# Mutating a minibinder against bacterial carbonic anhydrase

Target, a bacterial carbonic anhydrase: MDSSRTLLEHNRQWAARIKADDPTFFEQLSAQQTPEYLWIGCSDSRVPANQILGMMPGEIFVHRNIANVVIHTDLNCQSVIQYAIEVLKVKHVIVCGHYGCGGVMAAMGSSQFGLIDNWLRNIKDVYRRHASELDALSDEAERVNKLCEYNVLAQLENVCHTTTIQNAWARGQELHVHGWIYSVRDGLIRDLRSTVSAPDQLATVYQVECELPSPDA

Starting binder: SNLTQEEYEQIVIDEAEIAAATGERTDIFDALGAVGNLLLATDSAESKRRLFRAMKKIIDGVEDPPLKEFLENLAERAFRNSMRELAEKLS

Backbone model:
């Protein structure tokens, strides 16, 4: 029996265990999804949001990409943000990076990897903004991990700069955008203490003039 | 070998349709993101129309009504704005 059939058997066992604990779980889950959280994290297989947070299906909405980058012209990430905010009405957006990120490490080098090189330019831009602080660190592992933190903060800012997020605040929707970082060495998430909850926390140049929704629209 | 732009676009469309067939929201967003990003980037009106038709086909298969309505509005707005920008660029 091949390894893919083993995964299907593990799935059957997982579903059976859940049904034994709560026979109505999947019926209720299929009826609606009302997560309070959007997670924007890295594609790294060691950083699975639900398992790290002890969450069940339906409790968190998840987007993953290489190095948890939020690009304003990326229809995938931006559509996920818009859906989470406008339809699911999540109260929390979590940008969660991780130490020792392969994408961050690749961005610090000069090797070519193909199309991903253009994606990595977004992280090189973060490096450039913090070059004096990063270059002052003599240890390369420290430099990588500091850039992982700066990258989370930069992508958190990009979430907050969107018209989607700012319009949500303008209409009175409770919404908090958090910057977290995970360590595969100990399994713990660390809060970077950079939560943004209101547009007055943004630099003025990024603040937009928001349209307030009509009560009838 | 060297792929034409149209051949590359068709490969992306084909892979997106397969991925979206699972019905999972993450797969639907990934599929539409891949096709939609090409739609926004190309300078060919014919390519934009072909890519939009592919997006509509994927969205037609979405069973969740709030998600389907959201995606229909998103795709139509992205296409309309992109075609307007292209027309302005060529004028």
């Amino acid at each position: 029996m091949d390894s893919s059939r083993t995964l299907l058997e593990h799935n059957r066992q997982w579903a059976a265990r859940i049904k034994a604990d709560d026979p109505t779980f999947f019926e209720q889950l299929s009826a609606q999804q009302t997560p309070e959280y959007l997670w924007i994290g890295c594609s790294d297989s060691r950083v699975p949001a639900n398992q790290i947070l002890g969450m069940m299906p339906g409790e968190i909405f998840v987007h993953r990409n290489i190095a948890n980058v939020v690009i304003h012209t990326d229809l995938n990430c931006q559509s996920v943000i818009q859906y989470a905010i406008e339809v699911l009405k999540v109260k929390h957006v979590i940008v969660c990076g991780h130490y020792g990120c392969g994408g961050v490490m690749a961005a610090m080098g000069s090797s070519q990897f193909g199309l991903i090189d253009n994606w990595l330019r977004n992280i090189k831009d973060v490096y450039r903004r913090h070059a004096s602080e990063l270059d002052a660190l003599s240890d390369e592992a420290e430099r990588v991990n500091k850039l992982c933190e700066y990258n989370v903060l930069a992508q958190l800012e990009n979430v907050c700069h969107t018209t989607t997020i700012q319009n949500a605040w303008a209409r009175g929707q409770e919404l908090h955008v958090h910057g977290w970082i995970y360590s595969v060495r100990d399994g713990l998430i660390r809060d970077l203490r950079s939560t943004v909850s209101a547009p007055d926390q943004l630099a003025t140049v990024y603040q937009v003039e928001c349209e307030l929704p009509s009560p009838d629209a | 070998s060297n792929l034409t732009q149209e051949e590359y676009e068709q490969i992306v469309i084909d892979e997106a349709e397969i991925a979206a067939a699972t019905g999972e929201r993450t797969d639907i967003f990934d599929a539409l993101g891949a096709v939609g990003n090409l739609l926004l980037a190309t300078d060919s009106a014919e390519s934009k129309r072909r890519l939009f038709r592919a997006m509509k086909k994927i969205i037609d298969g979405v069973e969740d009504p709030p998600l389907k309505e959201f995606l229909e509005n998103l795709a139509e707005r992205a296409f309309r704005n992109s075609m307007r920008e292209l027309a302005e660029k060529l004028s």

All structures and binding effects described here are computed predictions rather than measurements.

## Design 1

What does F70Y, in helix 4 of the binder, do to the complex?

Prediction: It is expected to destabilize the complex. Binder F70 rests against Q82, Y83 and V87 on a target helix, whereas the tyrosine variant cannot be placed reliably. Tyrosine adds only a hydroxyl, which may be costly to bury against this largely nonpolar patch. The starting binder remains the current lead.

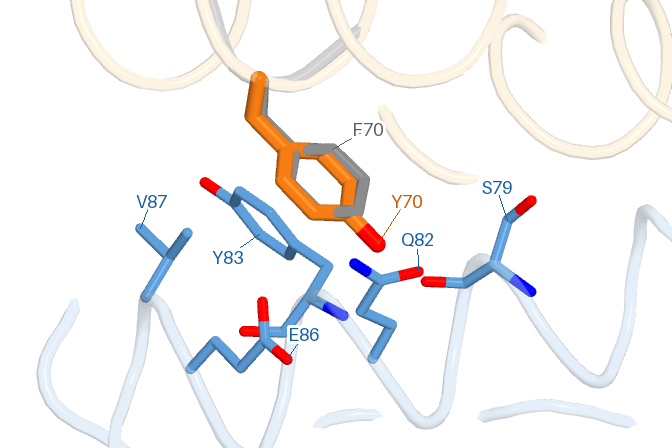
F70Y overlaid on the starting pose near target Q82, Y83 and V87, with the old side chain gray, the new one orange and target residues blue. These views use one predicted model apiece and draw its polar contacts as dashes; the text goes by what most predictions agree on, which may be fewer bonds.

## Design 2

How does the binder fare with D30T in helix 2 and E72Y in helix 4?

Prediction: Modelled binding is reduced. Binder D30 hydrogen-bonds to target N76, while binder E72 has no consistent partner on the target. Threonine may fail to reproduce the carboxylate's bond, but the variant's placement is uncertain and neither mutation is tested alone.

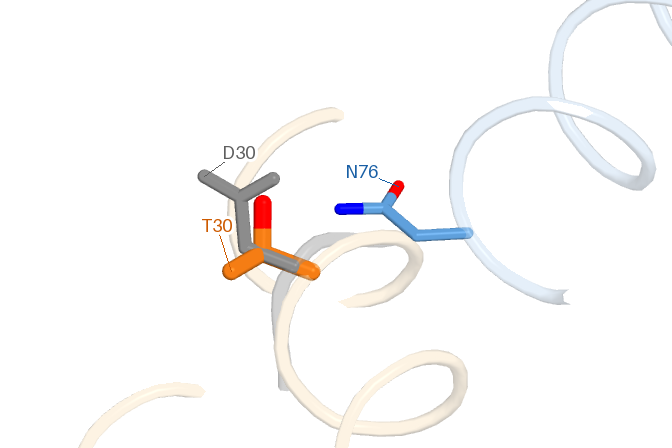
D30T beside target N76.

## Design 3

What happens when the binder's helix 2 takes on G33S and G36E?

Prediction: The pair is computed to be harmful. Binder G33 and G36 only graze target N76 and L75, respectively, and the variant has no well-defined binding mode. Glycine lets a helix approach a surface closely, so either added side chain could crowd the target.

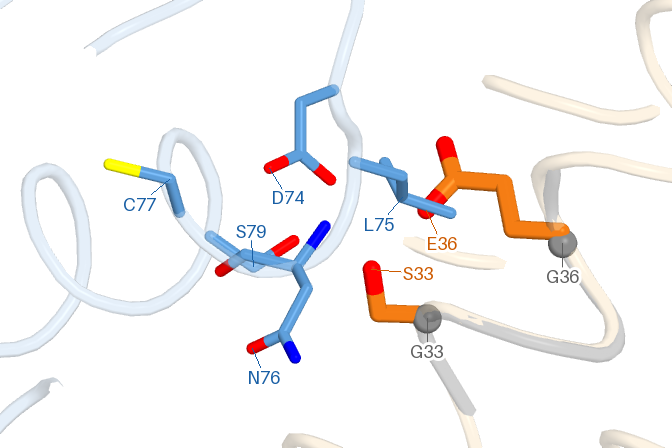
G33S and G36E superimposed on the starting pose, near target D74, L75 and N76.

## Design 4

What is the effect of combining F29A in binder helix 2 with L67Y in helix 4?

Prediction: Computed binding is reduced. Binder F29 nestles among target F61, S79, V80 and Y83, and binder L67 also meets that tyrosine. The variant yields no dependable contacts. Alanine removes a ring that spans a target strand and helix, a plausible cause, although the bulkier Y67 could contribute.

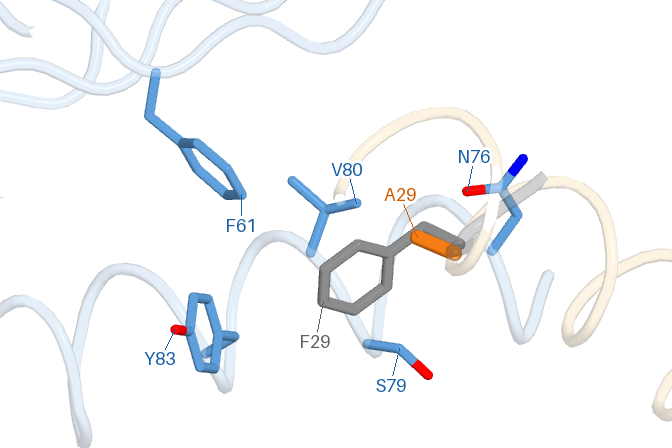
F29A laid over the starting pose among target F61, S79, V80 and Y83.

## Design 5

How does the complex respond to binder mutations R25F and F70N?

Prediction: Together they are expected to destabilize it. Binder R25, in helix 2, lies against target Q33 and F61, but where the new side chains sit is unresolved. Small, polar asparagine is probably a poor substitute for the ring covering target Y83 and V87. The effect of R25F cannot be separated out.

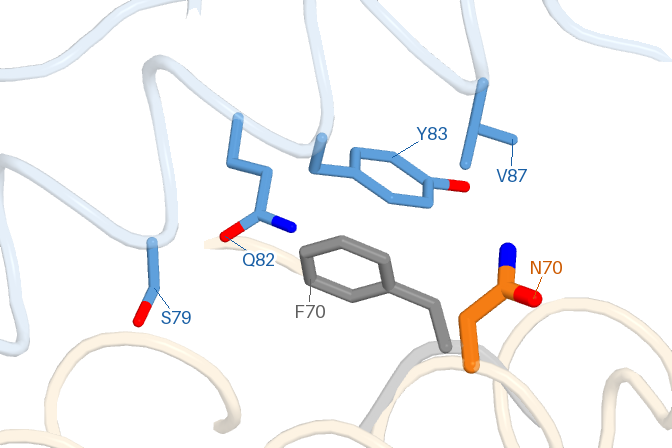
F70N overlaid on the starting pose, facing target Q82, Y83 and V87.

## Design 6

What follows from T26W in binder helix 2, together with F70L?

Prediction: Modelled binding is reduced, and no trustworthy arrangement of the complex emerges. Binder T26 makes only glancing contact with target V62, and tryptophan may be too large for that space. Leucine keeps binder position 70 hydrophobic but gives up the flat aromatic face next to target Y83. Either change could be responsible.

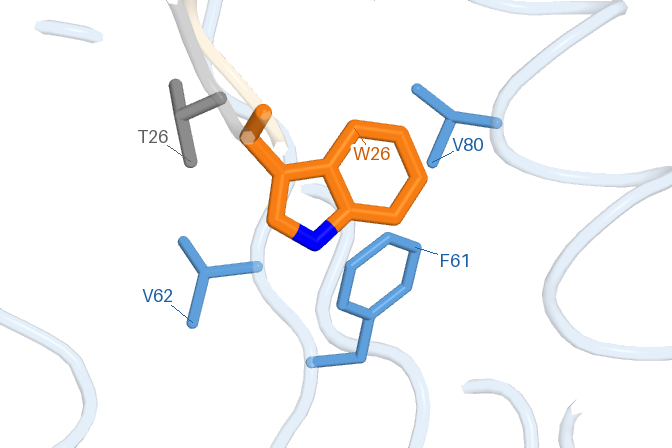
T26W superimposed on the starting pose near target F61, V62 and V80.

## Design 7

What if the binder carries two new glutamines, R25Q and F29Q?

Prediction: The combination is computed to be harmful. Both original residues lean on target F61, and the variant cannot be positioned with confidence. As with F29A, losing the ring probably sacrifices hydrophobic packing, and an amide would also need hydrogen-bond partners that target F61 and V80 side chains cannot supply.

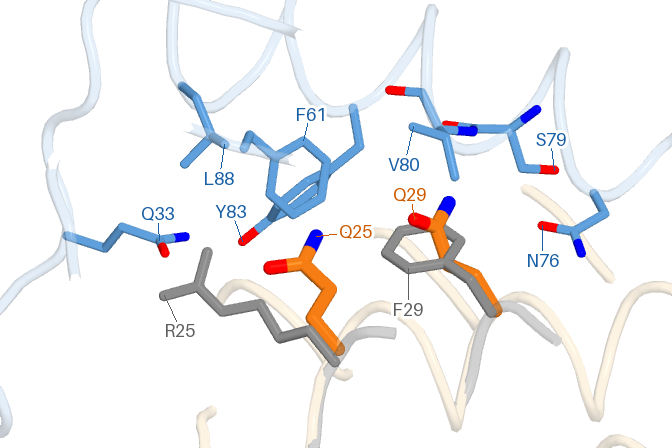
F29Q and R25Q laid over the starting pose, with target Q33, F61, V80 and Y83.

## Design 8

How do L67M and L74M, both in binder helix 4, affect binding?

Prediction: Modelled binding is improved. Binder M67 keeps the contact that leucine makes with target Y83. Binder L74 only brushes target L75, S79 and Q82, whereas M74 settles against L75 and S79. Methionine's longer, flexible chain plausibly closes a gap, though neither mutation is isolated. Both are carried forward in the current lead.

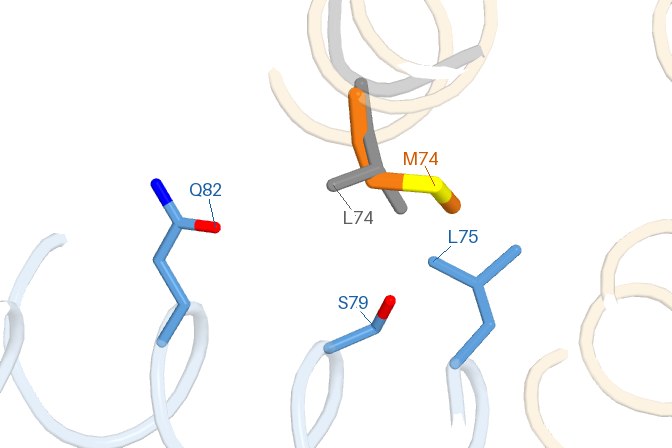
L74M alongside target L75, S79 and Q82.

## Design 9

What do T26E and L32V, in binder helix 2, do to the current lead?

Prediction: They are expected to stabilize the complex. Where threonine hardly reaches target V62, binder E26 lies against it and forms a salt bridge with target R64. Binder L32 skims target L75, while V32 has no lasting target contact.

Elsewhere, binder L40 now meets target L75, and binder F70 extends to target S79. The new charge pair is an attractive explanation, but L32V may also influence how the helix sits. Both mutations join the current lead.

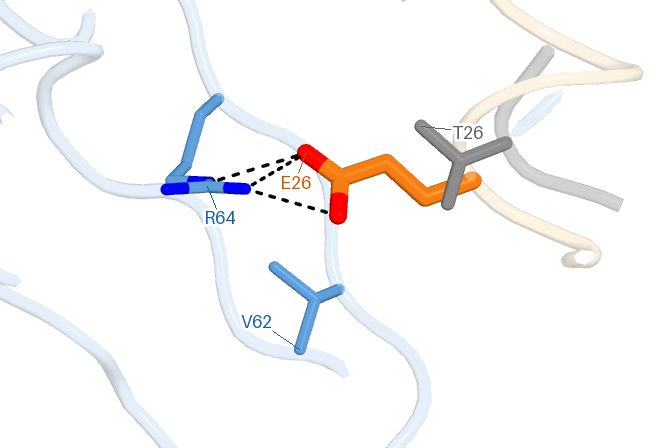
T26E with target V62 and R64.

## Design 10

How does the binder fare when helix 2 receives E26L and D30P?

Prediction: Computed binding is greatly reduced, leaving the binder's placement uncertain. Leucine cannot form the salt bridge to target R64, and proline lacks the carboxylate that hydrogen-bonds to target N76. Proline within a helix also interrupts backbone hydrogen bonding, so distortion may compound the loss of polar contacts.

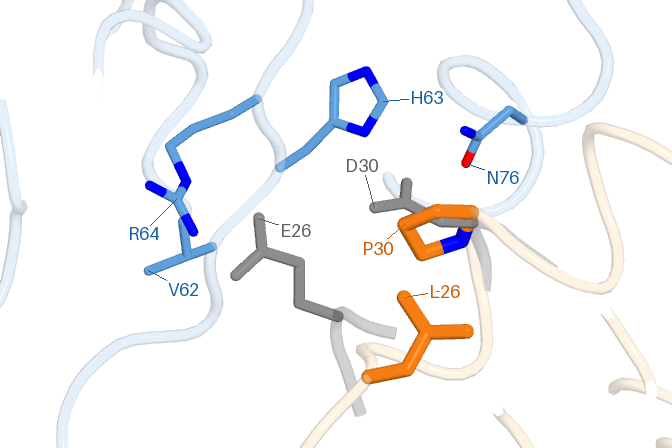
E26L and D30P overlaid on the current lead's pose near target V62, R64 and N76.

## Design 11

What is the effect of G36F alone, in binder helix 2?

Prediction: It is expected to be very harmful. Binder G36 just touches target L75, and the phenylalanine variant finds no reliable fit. A neighboring leucine might seem to invite a hydrophobic ring, but there is probably too little room. Crowding would also fit the earlier design containing G36E.

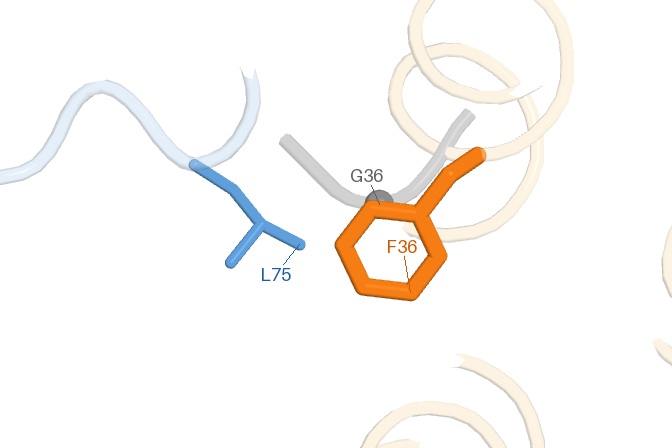
G36F next to target L75.

## Design 12

What happens when binder E26 becomes its amide, in E26Q?

Prediction: Modelled binding is reduced. Binder Q26 loses the salt bridge to target R64 and only grazes target V62, and binder L40 loses its contact with target L75. Because glutamine is nearly the same size as glutamate, this single mutation suggests that the negative charge matters here.

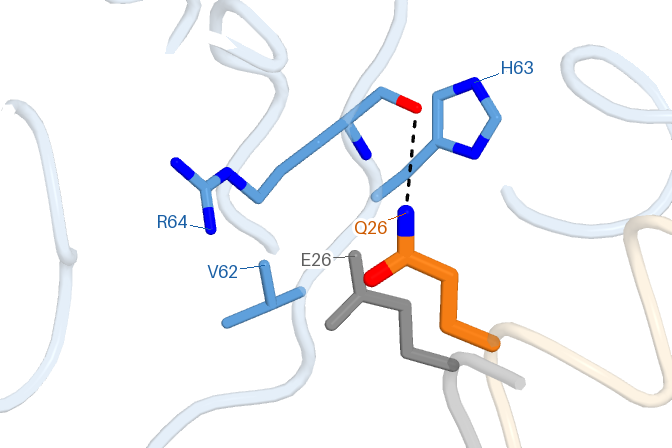
E26Q beside target V62, H63 and R64.

## Design 13

How does the complex respond to R25I and F70K in the binder?

Prediction: The pair is computed to destabilize it severely. In the current lead, binder R25 contacts target F61, and binder F70 covers target S79, Q82, Y83 and V87. The variant's contacts are unresolved. Lysine would bring a charge into the patch occupied by the ring, a likely penalty, while the share due to R25I is unknown.

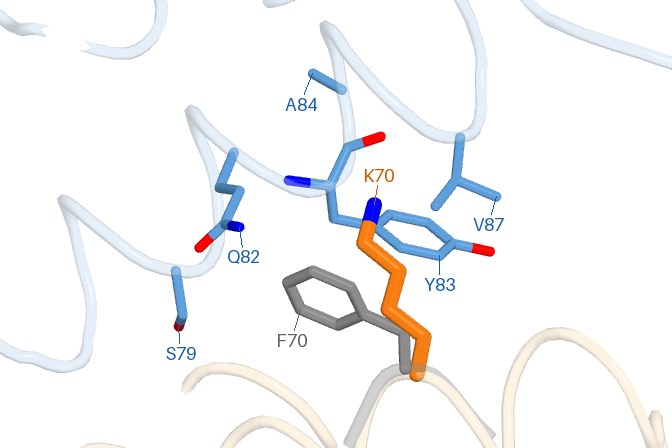
F70K superimposed on the current lead's pose, with target S79, Q82, Y83 and V87.

## Design 14

What comes of pairing E26D with F70Y in the binder?

Prediction: Computed binding is sharply reduced, with no convincing bound arrangement. Aspartate keeps the charge but is one methylene shorter, so it may struggle to reach target R64. F70Y is already predicted to be harmful alone in Design 1, though the different background prevents assigning the larger drop to E26D.

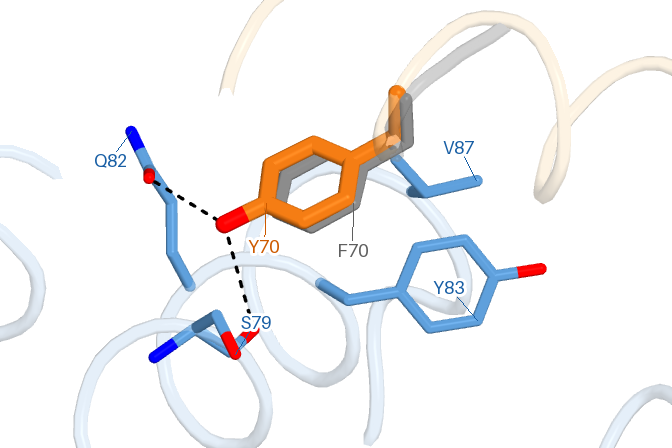
F70Y facing target S79, Q82, Y83 and V87.

## Design 15

What if the binder combines R25I in helix 2 with M67W in helix 4?

Prediction: This is expected to be highly harmful. Binder R25 and M67 rest against target F61 and Y83, respectively, and their replacements cannot be located dependably. Tryptophan may be too bulky for a site that accepts leucine and methionine. That reading fits L67Y too, but both aromatic substitutions come with a second mutation.

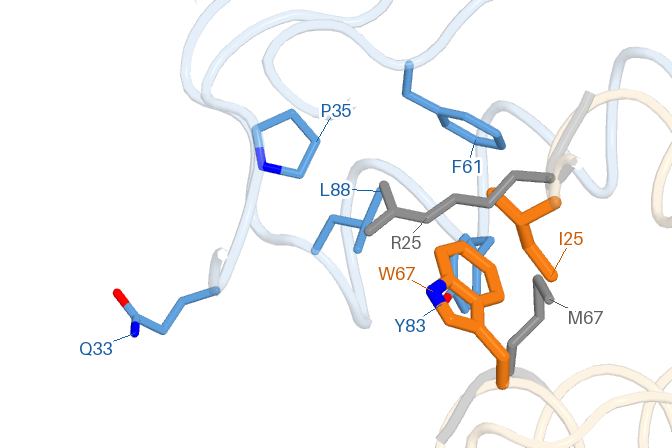
R25I and M67W laid over the current lead's pose near target Q33, F61 and Y83.

## Design 16

How do binder mutations F29D and F70I affect the complex?

Prediction: They are computed to destabilize it strongly. The two phenylalanines both contact target S79 and Y83, and without them the binding mode is undefined. Aspartate would place a charge beside target F61 and V80, while branched isoleucine probably cannot match the surface covered by binder F70.

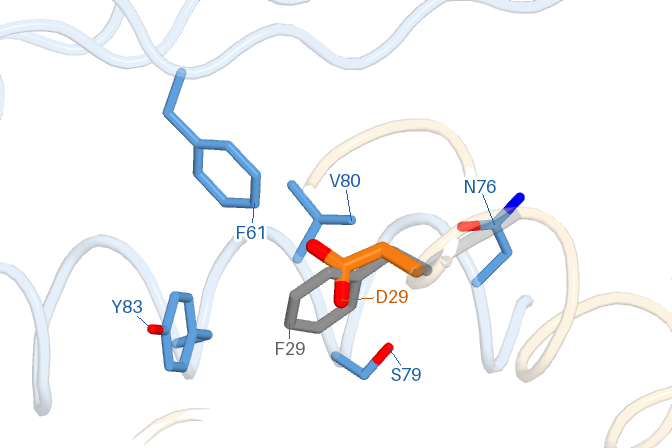
F29D overlaid on the current lead's pose among target F61, S79, V80 and Y83.

## Design 17

What does R25P, in binder helix 2, do to binding?

Prediction: Modelled binding is improved. Proline lies against target F61 just as arginine does, so the contacts do not explain the gain. Position 25 comes early in the helix, where proline is more easily accommodated and might steady the backbone. The result suggests that arginine's charge is dispensable, and R25P is kept.

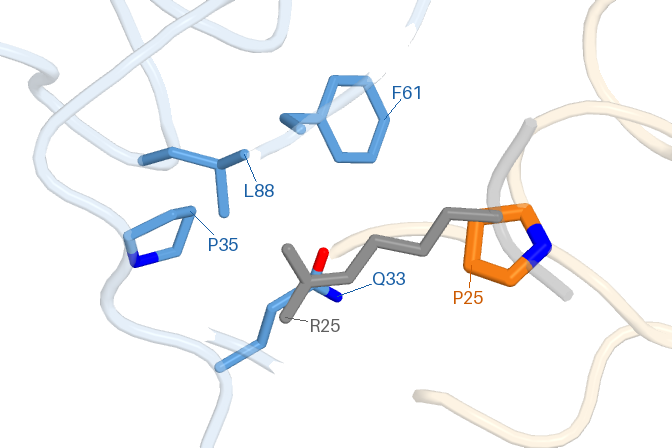
R25P with target Q33, P35, F61 and L88.

## What this target wants from a binder

The best design carries R25P, T26E, L32V, L67M and L74M. Its predicted binding is greatly improved over the start, and its interface is modelled with confidence.

Final binder: SNLTQEEYEQIVIDEAEIAAATGEPEDIFDAVGAVGNLLLATDSAESKRRLFRAMKKIIDGVEDPPMKEFLENMAERAFRNSMRELAEKLS

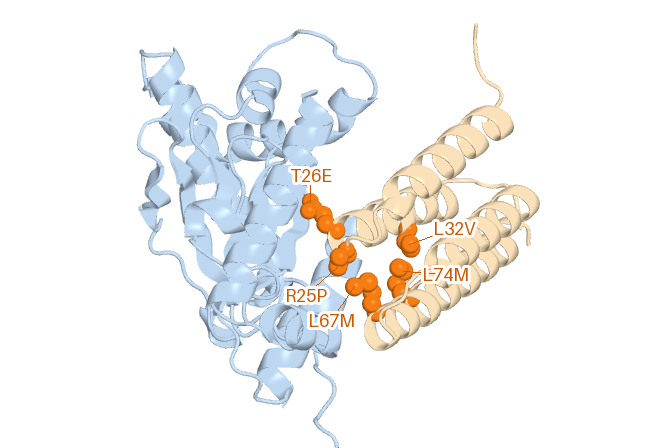
The final complex, with the target pale blue, the binder pale orange and side chains that differ from the start as orange spheres.

The predictions favor a hydrophobic center built on binder F29 and F70, which together cover target F61 and the helical face from S79 to V87. Around it, they favor binder P25 against target F61, and flexible methionines at binder positions 67 and 74, the first against target Y83 and the second against target L75 and S79. Binder L40 adds packing at target L75.

Among polar contacts, the predictions favor glutamate at binder position 26, opposite target R64. The best design also retains hydrogen bonds from binder D30 to target N76, and from binder N37, which is never mutated, to target D74 and the backbone of target L75.

In the binder, single mutations argue against a hydroxyl on the F70 ring, a bulky replacement for G36 and neutralizing E26. With less certainty, paired mutations argue against removing either central phenylalanine, placing a large aromatic residue at 67 or replacing D30 with threonine or proline.